Designing a nanobody against RecR

Our target was the recombination protein RecR from a Bacteroidales bacterium.

Target sequence: MRFDNKSGKFLEDAIMQFSSLPGIGKKTALRFALHLLRRPETEVENFANSILSLKKDTKFCTVCNNISDNELCSLCSDKTRDFSKICIVEGIHDIMALESTSQYNGLYHVLGGVISPMEGISPSDLNLANLFTRLDQGNIQEVIFALPATMEGDTTNYFINRKIENKNIEITVLARGVAIGDELQYTDEITLGQSIINRKPFTK

Starting nanobody: QVQLQESGGGLVQAGGSLRLSCAVSGITVRNAMMYWYRQAPGKQRELVAIILGADYTNYADSAKGRFTISRDNTKNTVYLQMDNLKPEDTAVYYCNAAYGTSSYWGQGTQVTVSS

This is the structural model for those sequences.
Amino acid sequence: MRFDNKSGKFLEDAIMQFSSLPGIGKKTALRFALHLLRRPETEVENFANSILSLKKDTKFCTVCNNISDNELCSLCSDKTRDFSKICIVEGIHDIMALESTSQYNGLYHVLGGVISPMEGISPSDLNLANLFTRLDQGNIQEVIFALPATMEGDTTNYFINRKIENKNIEITVLARGVAIGDELQYTDEITLGQSIINRKPFTK
Amino acid sequence: QVQLQESGGGLVQAGGSLRLSCAVSGITVRNAMMYWYRQAPGKQRELVAIILGADYTNYADSAKGRFTISRDNTKNTVYLQMDNLKPEDTAVYYCNAAYGTSSYWGQGTQVTVSS
């Protein structure tokens, strides 16, 4: 029993799984695994079930692709918001960053990435078809680009612009103050808030 | 079917110039998003230049002021003019076309810049 490879296997497997996460090395993974091993079994079950439920039960808004408990996310359901504006973001975490500024009261659209031949990401891999449907169906007056200020983000902006430039929609982009190449989630709250307040017309 | 063929690579002295060509068949370069990438030995492939639509171009910081992307719609060809070349520009250069929902790669052309 004390030399049982199955006992060593379970700890090793846990370390392998934790260390597969970004930024987690084997030393940190070992600390996590040993910590969980010492907790009551019911607490470990709750921890594991929460992770499973995240993957299995998380829904996405059918309109904007934000994380949602229901068919529509809480933002798309919020009648107090300005439904005439859509801010296009790369991911769900960008919504969280922009909301924390309290400087934006419009709606969002989550693309799920940017066009990147290097990463094998084409327009069909992004939430673009439902964006164009959404723009055709609504009374949208402004589209705000909040994608990363990178060549790939710029390419994605121009792709979208080419599809909608004749729809009588004002197209703007976040003002300079977010460093080139930075993700919105790593930009400080004050700087990010100023970028959306001072947004500029997107140049063709 | 879509095919991309790069040419114009070779050996050049530092400070020299090369013009790379990407001949495209199966789609029109006018309607595609066209890219130049490069991959140096032991490095990840990196984006160098973009040309979109009629006149939008953009460049990586390492290429700005030295490289110019252009296209000739009558020859269905995209070019990368590389001036004031440096040893760190040594790489295999790849052309990429994004058209509709698909993306196509060329086979690459070697550029070697000797000091």
């Amino acid at each position: 029993m004390r030399f049982d490879n199955k006992s060593g296997k379970f700890l090793e497997d846990a370390i392998m799984q934790f260390s597969s996460l970004p930024g987690i090395g084997k030393k940190t993974a070992l600390r996590f695994a040993l910590h969980l091993l010492r907790r009551p079994e019911t607490e470990v079950e709750n921890f594991a079930n929460s992770i499973l439920s995240l993957k299995k039960d998380t829904k996405f808004c059918t309109v904007c692709n934000n994380i949602s408990d229901n068919e529509l996310c809480s933002l798309c359901s919020d009648k107090t918001r300005d439904f005439s504006k859509i801010c296009i973001v790369e991911g769900i975490h960008d919504i969280m960053a922009l909301e924390s500024t309290s400087q934006y009261n419009g709606l969002y659209h989550v693309l799920g990435g940017v066009i990147s031949p290097m990463e094998g990401i084409s327009p069909s891999d992004l939430n673009l078809a439902n964006l164009f449907t959404r723009l055709d169906q609504g009374n949208i007056q402004e589209v705000i680009f909040a994608l990363p200020a990178t060549m790939e983000g710029d390419t994605t902006n121009y792709f979208i612009n080419r599809k909608i430039e004749n729809k009588n929609i004002e197209i703007t982009v976040l003002a300079r103050g977010v460093a080139i190449g930075d993700e919105l989630q790593y930009t400080d709250e004050i700087t990010l808030g100023q970028s959306i307040i001072n947004r500029k017309p997107f140049t063709k | 079917q879509v095919q991309l063929q790069e040419s114009g690579g070779g050996l050049v002295q530092a400070g020299g110039s090369l013009r790379l060509s990407c001949a495209v068949s199966g789609i029109t370069v006018r309607n595609a998003m066209m890219y130049w990438y490069r991959q140096a030995p032991g490095k990840q492939r990196e984006l160098v230049a973009i040309i979109l639509g009629a006149d939008y171009t953009n460049y990586a910081d390492s290429a700005k002021g030295r490289f110019t992307i252009s296209r000739d719609n009558t020859k269905n060809t995209v070019y990368l003019q590389m001036d004031n070349l440096k040893p760190e520009d040594t790489a295999v250069y790849y052309c990429n076309a994004a058209y509709g929902t698909s993306s196509y790669w060329g086979q690459g052309t070697q550029v070697t810049v000797s000091s």

Every structure and binding outcome here was computed rather than measured.

Following Y56R and G100T (numbered sequentially along the nanobody), the complex showed impaired predicted binding. In the parent, our best design at any given point, Y56 lay against target Y158, while G100 only grazed target P123. The mutant could not be placed reliably. Trading an aromatic ring for a flexible, charged chain may have hurt, but we could not separate the two mutations.

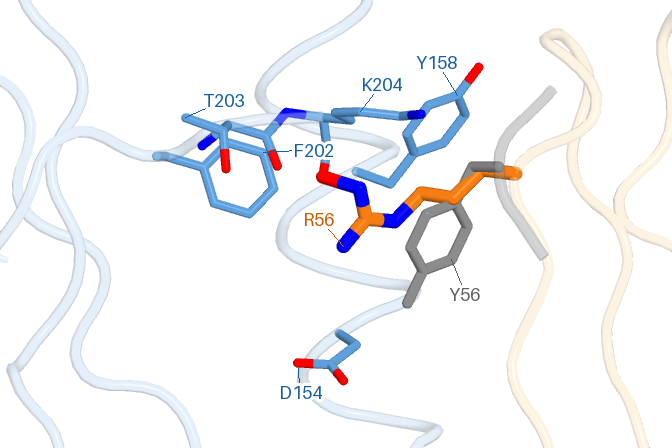
Y56R near target D154 and Y158, with the old side chain gray, the new one orange and target residues blue. In every panel, a dashed line is a polar contact in that particular model; only those that persist from model to model count as bonds in the text.

With L52D, the binder was expected to hold the target less avidly. The parent's leucine, in CDR2, rested on the target helix carrying T155 and Y158. No dependable binding mode emerged for the aspartate, which probably paid a price for bringing a charge into a nonpolar contact.

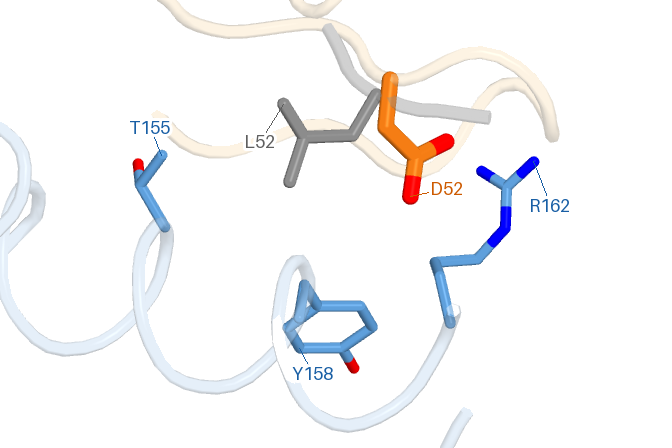
L52D laid onto the parent's pose, beside target T155, Y158 and R162.

As a result of L52F, T101S and S103N, predicted affinity was lost. Besides the same leucine, this mutant altered two CDR3 residues: T101, which met target S124, and S103, which brushed target P117. Its placement was uncertain. The bulkier phenylalanine was a suspect, though any of the three could have contributed.

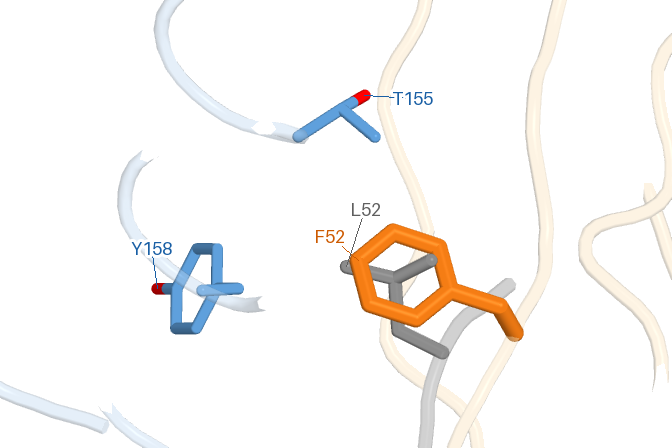
L52F beside target T155 and Y158.

Next we looked at G53Q, and the prediction was reduced binding. This CDR2 glycine had only skimmed target R162, and the glutamine gave no trustworthy structure. Glycine takes little room and allows unusual backbone angles, and the loop may have needed either property.

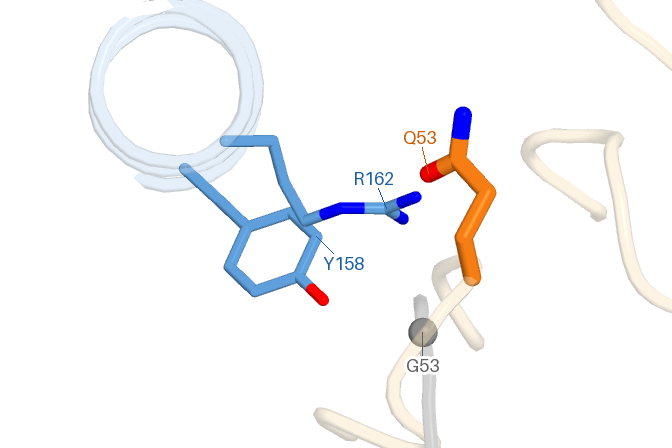
G53Q near target Y158 and R162.

The T101S mutant was predicted to bind about as well as the parent. Threonine had leaned on target S124, whereas serine made a hydrogen bond from its backbone to target S122. One contact perhaps made up for the other, and we stayed with the starting design.

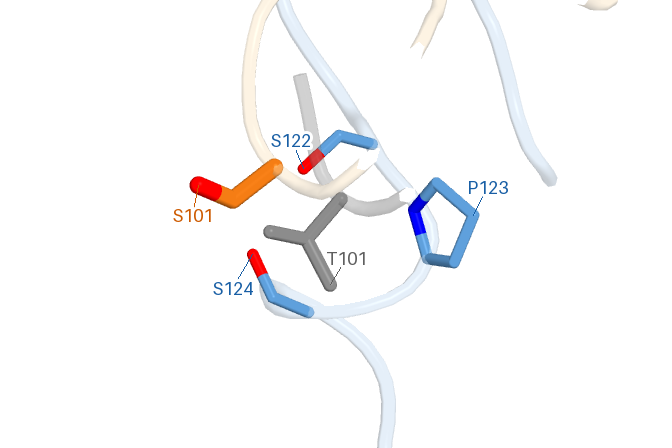
T101S with target S122, P123 and S124.

The sequence containing A98I bound more tightly in the prediction and became the parent. The CDR3 alanine had made no lasting contact, but isoleucine reached target P117 and P123, plausibly filling a gap beside their nonpolar rings. Elsewhere, binder M33 gained contacts with target T155 and Y158, and the backbone of binder G53 hydrogen-bonded to that tyrosine, while binder Y56 lost contact with it.

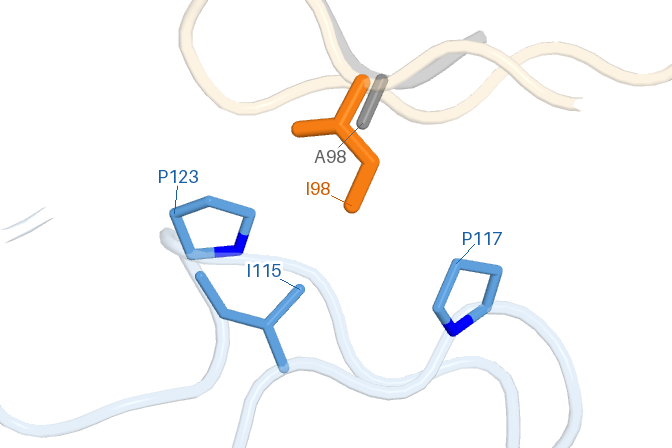
A98I among target I115, P117 and P123.

Following T101I, the modelled complex showed impaired binding. In the new parent, T101 sat against target P123 and S124, its backbone hydrogen-bonded to target S122. The mutant found no convincing placement. Since serine had been tolerated earlier, this spot seemed to prefer a small hydroxyl-bearing side chain to a larger, greasy one.

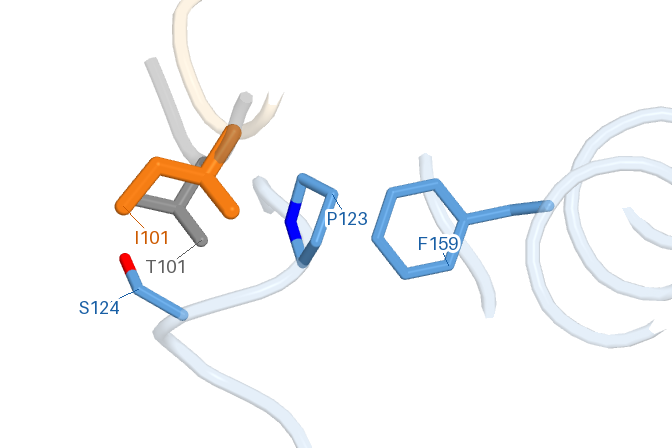
T101I near target P123, S124 and F159.

With I50L, Y56W and N58L, the binder was predicted to bind far less avidly. The parent's I50 and N58 both touched target M151, and its Y56 and N58 both hydrogen-bonded to target D154. The new contacts could not be established. Removing the hydroxyl and amide that served this aspartate, while reshaping the surface against the methionine, may have been too much at once.

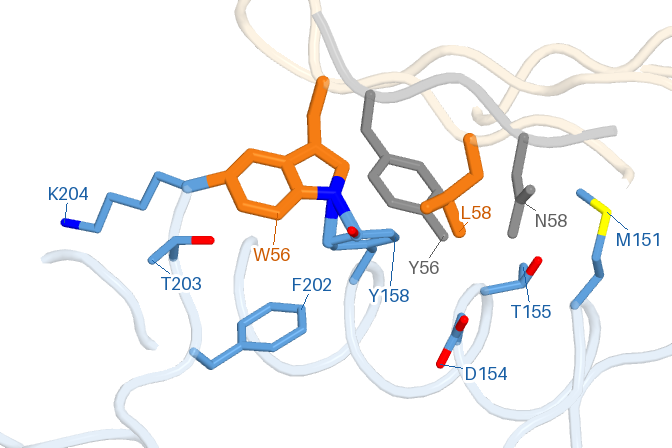
Y56W and N58L near target M151, D154, T155 and Y158.

As a result of L52Y, computed affinity fell. Leucine had fitted against target T155 and Y158, whereas tyrosine left the binding mode unresolved. An aromatic ring might look like a natural partner for the target's tyrosine, but the site apparently suited a compact aliphatic group better.

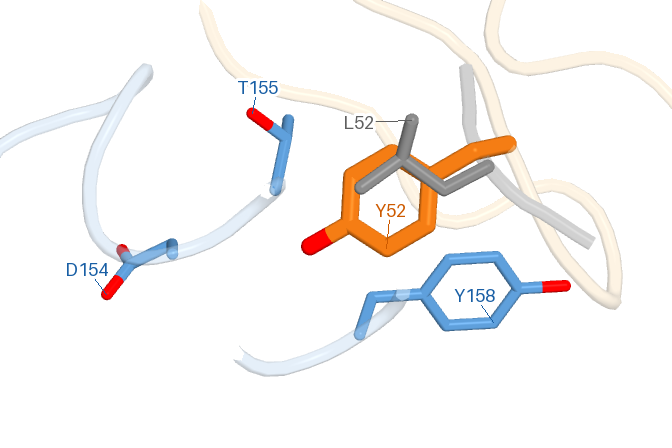
L52Y beside target D154, T155 and Y158.

Then came M33I, where the prediction was enhanced binding, and we carried it forward. The CDR1 methionine had contacted target T155, Y158 and F159; isoleucine kept T155 and exchanged the aromatics for target I115. Binder I50, Y56 and I98 gained contacts with target T155, Y158 and I115, respectively, although both hydrogen bonds to target D154 disappeared, as did the one from binder G53. The stiffer, branched side chain may have improved nonpolar packing enough to outweigh those losses.

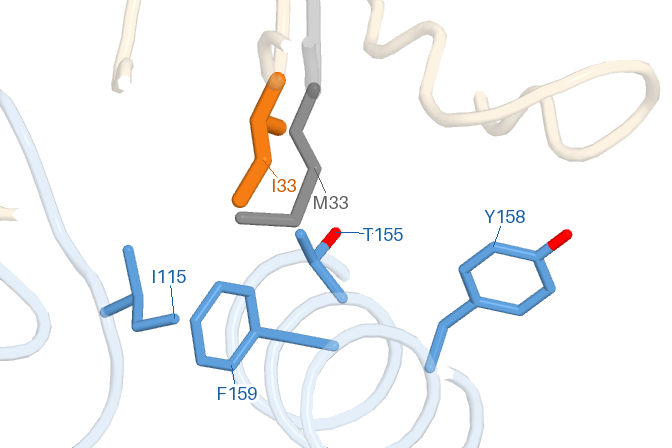
M33I among target I115, T155, Y158 and F159.

The G53P mutant was expected to bind less avidly than the parent. Proline actually pressed against target R162, which glycine had hardly reached, so the contacts did not explain the decline. As with glutamine, the cost may have lain in giving up glycine's small size or backbone freedom.

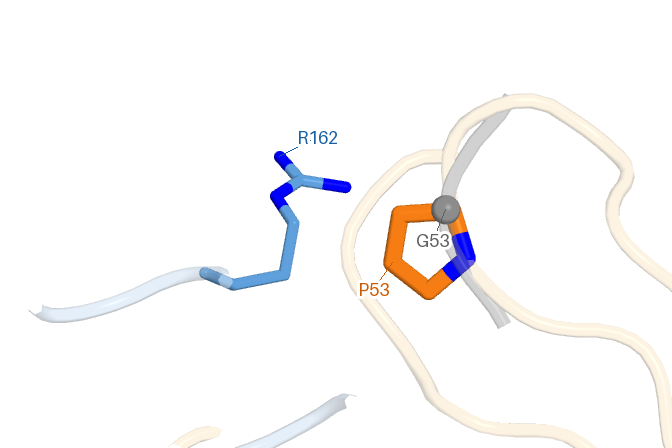
G53P beside target R162.

The sequence containing A54E and S103K was modelled as binding more tightly and became the parent. Binder position 54 went from no stable contact to a glancing one with target Y158. Binder S103 had only skirted target P117 and S122, but lysine lay along target G120 and S122, hydrogen-bonded to the G120 backbone and formed a salt bridge with target D125. Binder Y56 also gained a hydrogen bond to the backbone of target T155, while binder T101 lost one to target S124. The lysine offered a plausible explanation, but neither mutation was tested alone.

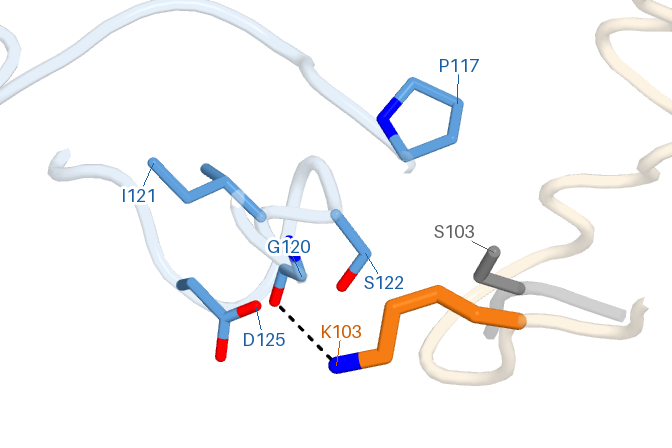
S103K near target G120, S122 and D125.

Following G53T and N96L, predicted binding was severely impaired. The parent's G53 lay just within reach of target Y158 and R162, and its N96 sat against target P117. The mutant had no reliable structure to inspect. The result fitted the earlier glycine replacements, though leucine at the base of CDR3 could also have done harm.

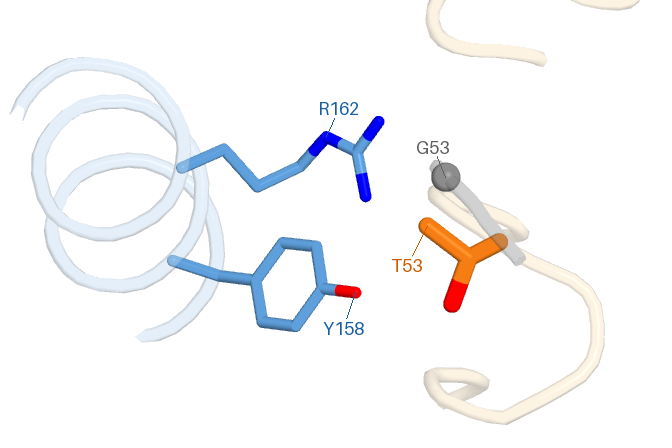
G53T laid onto the parent's pose, near target Y158 and R162.

With G53Q, Y56N and G100Q, the binder was expected to bind far less avidly. The parent's Y56 had covered target D154, T155 and Y158, which a short asparagine could hardly match, while its G100 had grazed target S122 and P123. No clear placement emerged. G53Q had already hurt on its own, so we could not assign the loss to the missing ring alone.

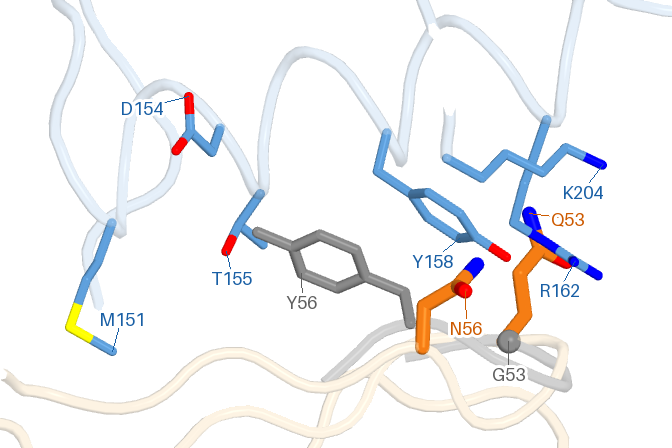
Y56N and G53Q laid onto the parent's pose, near target D154, T155, Y158 and R162.

As a result of L52F, this time by itself, predicted affinity dropped sharply. Leucine had nestled against target Y158 and F159, and with phenylalanine the complex could not be modelled with confidence. Aspartate, tyrosine and phenylalanine had now all fared worse, suggesting that the site needed leucine's shape as well as its nonpolar character.

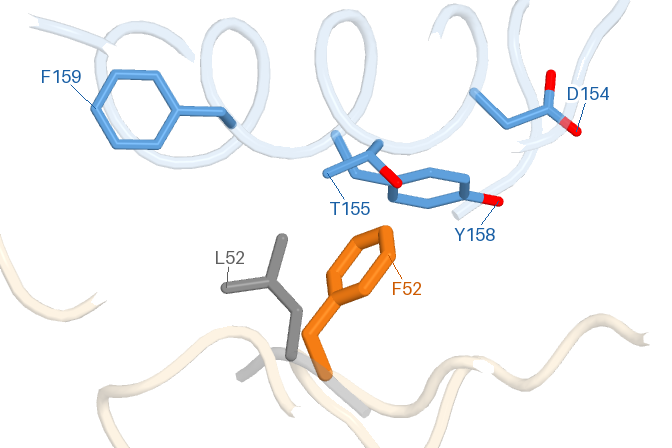
L52F beside target D154, T155, Y158 and F159.

The mutant combining Y99D, G100D and K103S was predicted to bind more avidly than the parent, and we kept it. Binder position 99 went from no consistent contact to brushing target S122 and P123. Binder G100 had only brushed that same pair, whereas D100 formed a backbone-to-backbone hydrogen bond with target S124. Restoring S103 gave up the lysine's contacts, salt bridge included, for a faint touch on target P117. Among other shifts, binder L52 reached target R162, binder I98 regained target I115, and the binder's T101 backbone bonded to target S122. CDR3 may have settled into a better fit, though no single mutation could take the credit.

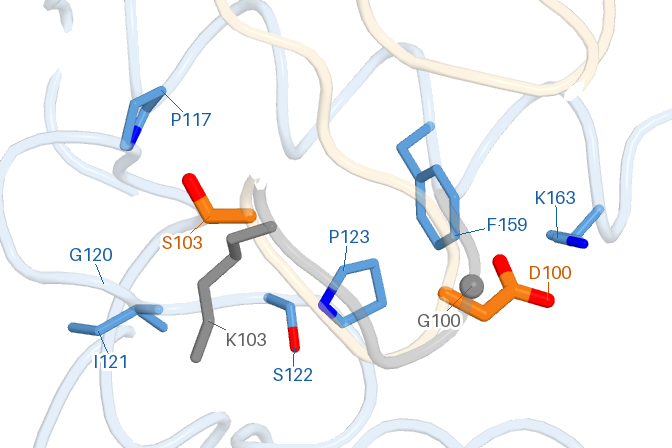
G100D and K103S near target P117, G120, S122 and P123.

That mutant was the best design overall, with far better predicted binding than the start and a confidently modelled interface. It carried M33I, A54E, A98I, Y99D and G100D.

Final sequence: QVQLQESGGGLVQAGGSLRLSCAVSGITVRNAIMYWYRQAPGKQRELVAIILGEDYTNYADSAKGRFTISRDNTKNTVYLQMDNLKPEDTAVYYCNAIDDTSSYWGQGTQVTVSS

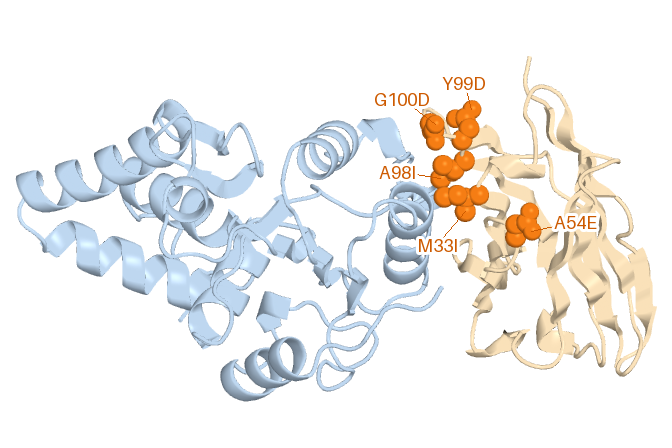
The final complex, with the target pale blue, the binder pale orange and side chains that differ from the start as orange spheres.

So what did this target want? The predictions favored close, largely nonpolar packing on two patches. Around target I115, P117, M118 and P123, the binder used I98 together with Y35, Y37, R45, N96 and W105. Along the target helix from M151 to R162, it used L47, I50, L52, Y56 and N58, with I33 bridging the patches. Isoleucines at binder positions 33 and 98 were the only gains traced to single mutations.

The predictions also favored leucine at binder position 52, glycine at 53 and a small hydroxyl-bearing residue at 101, with the CDR3 backbone hydrogen-bonding to target S122 and S124. Tyrosine at binder position 56 looked worth keeping, although it was only ever replaced alongside other mutations. The acidic residues at 54, 99 and 100 likewise arrived in combinations, and the salt bridge from 103 proved dispensable in the final setting. What the predictions argued against was aspartate or an aromatic ring at 52, replacing the glycine at 53, and added hydrophobic bulk at 101.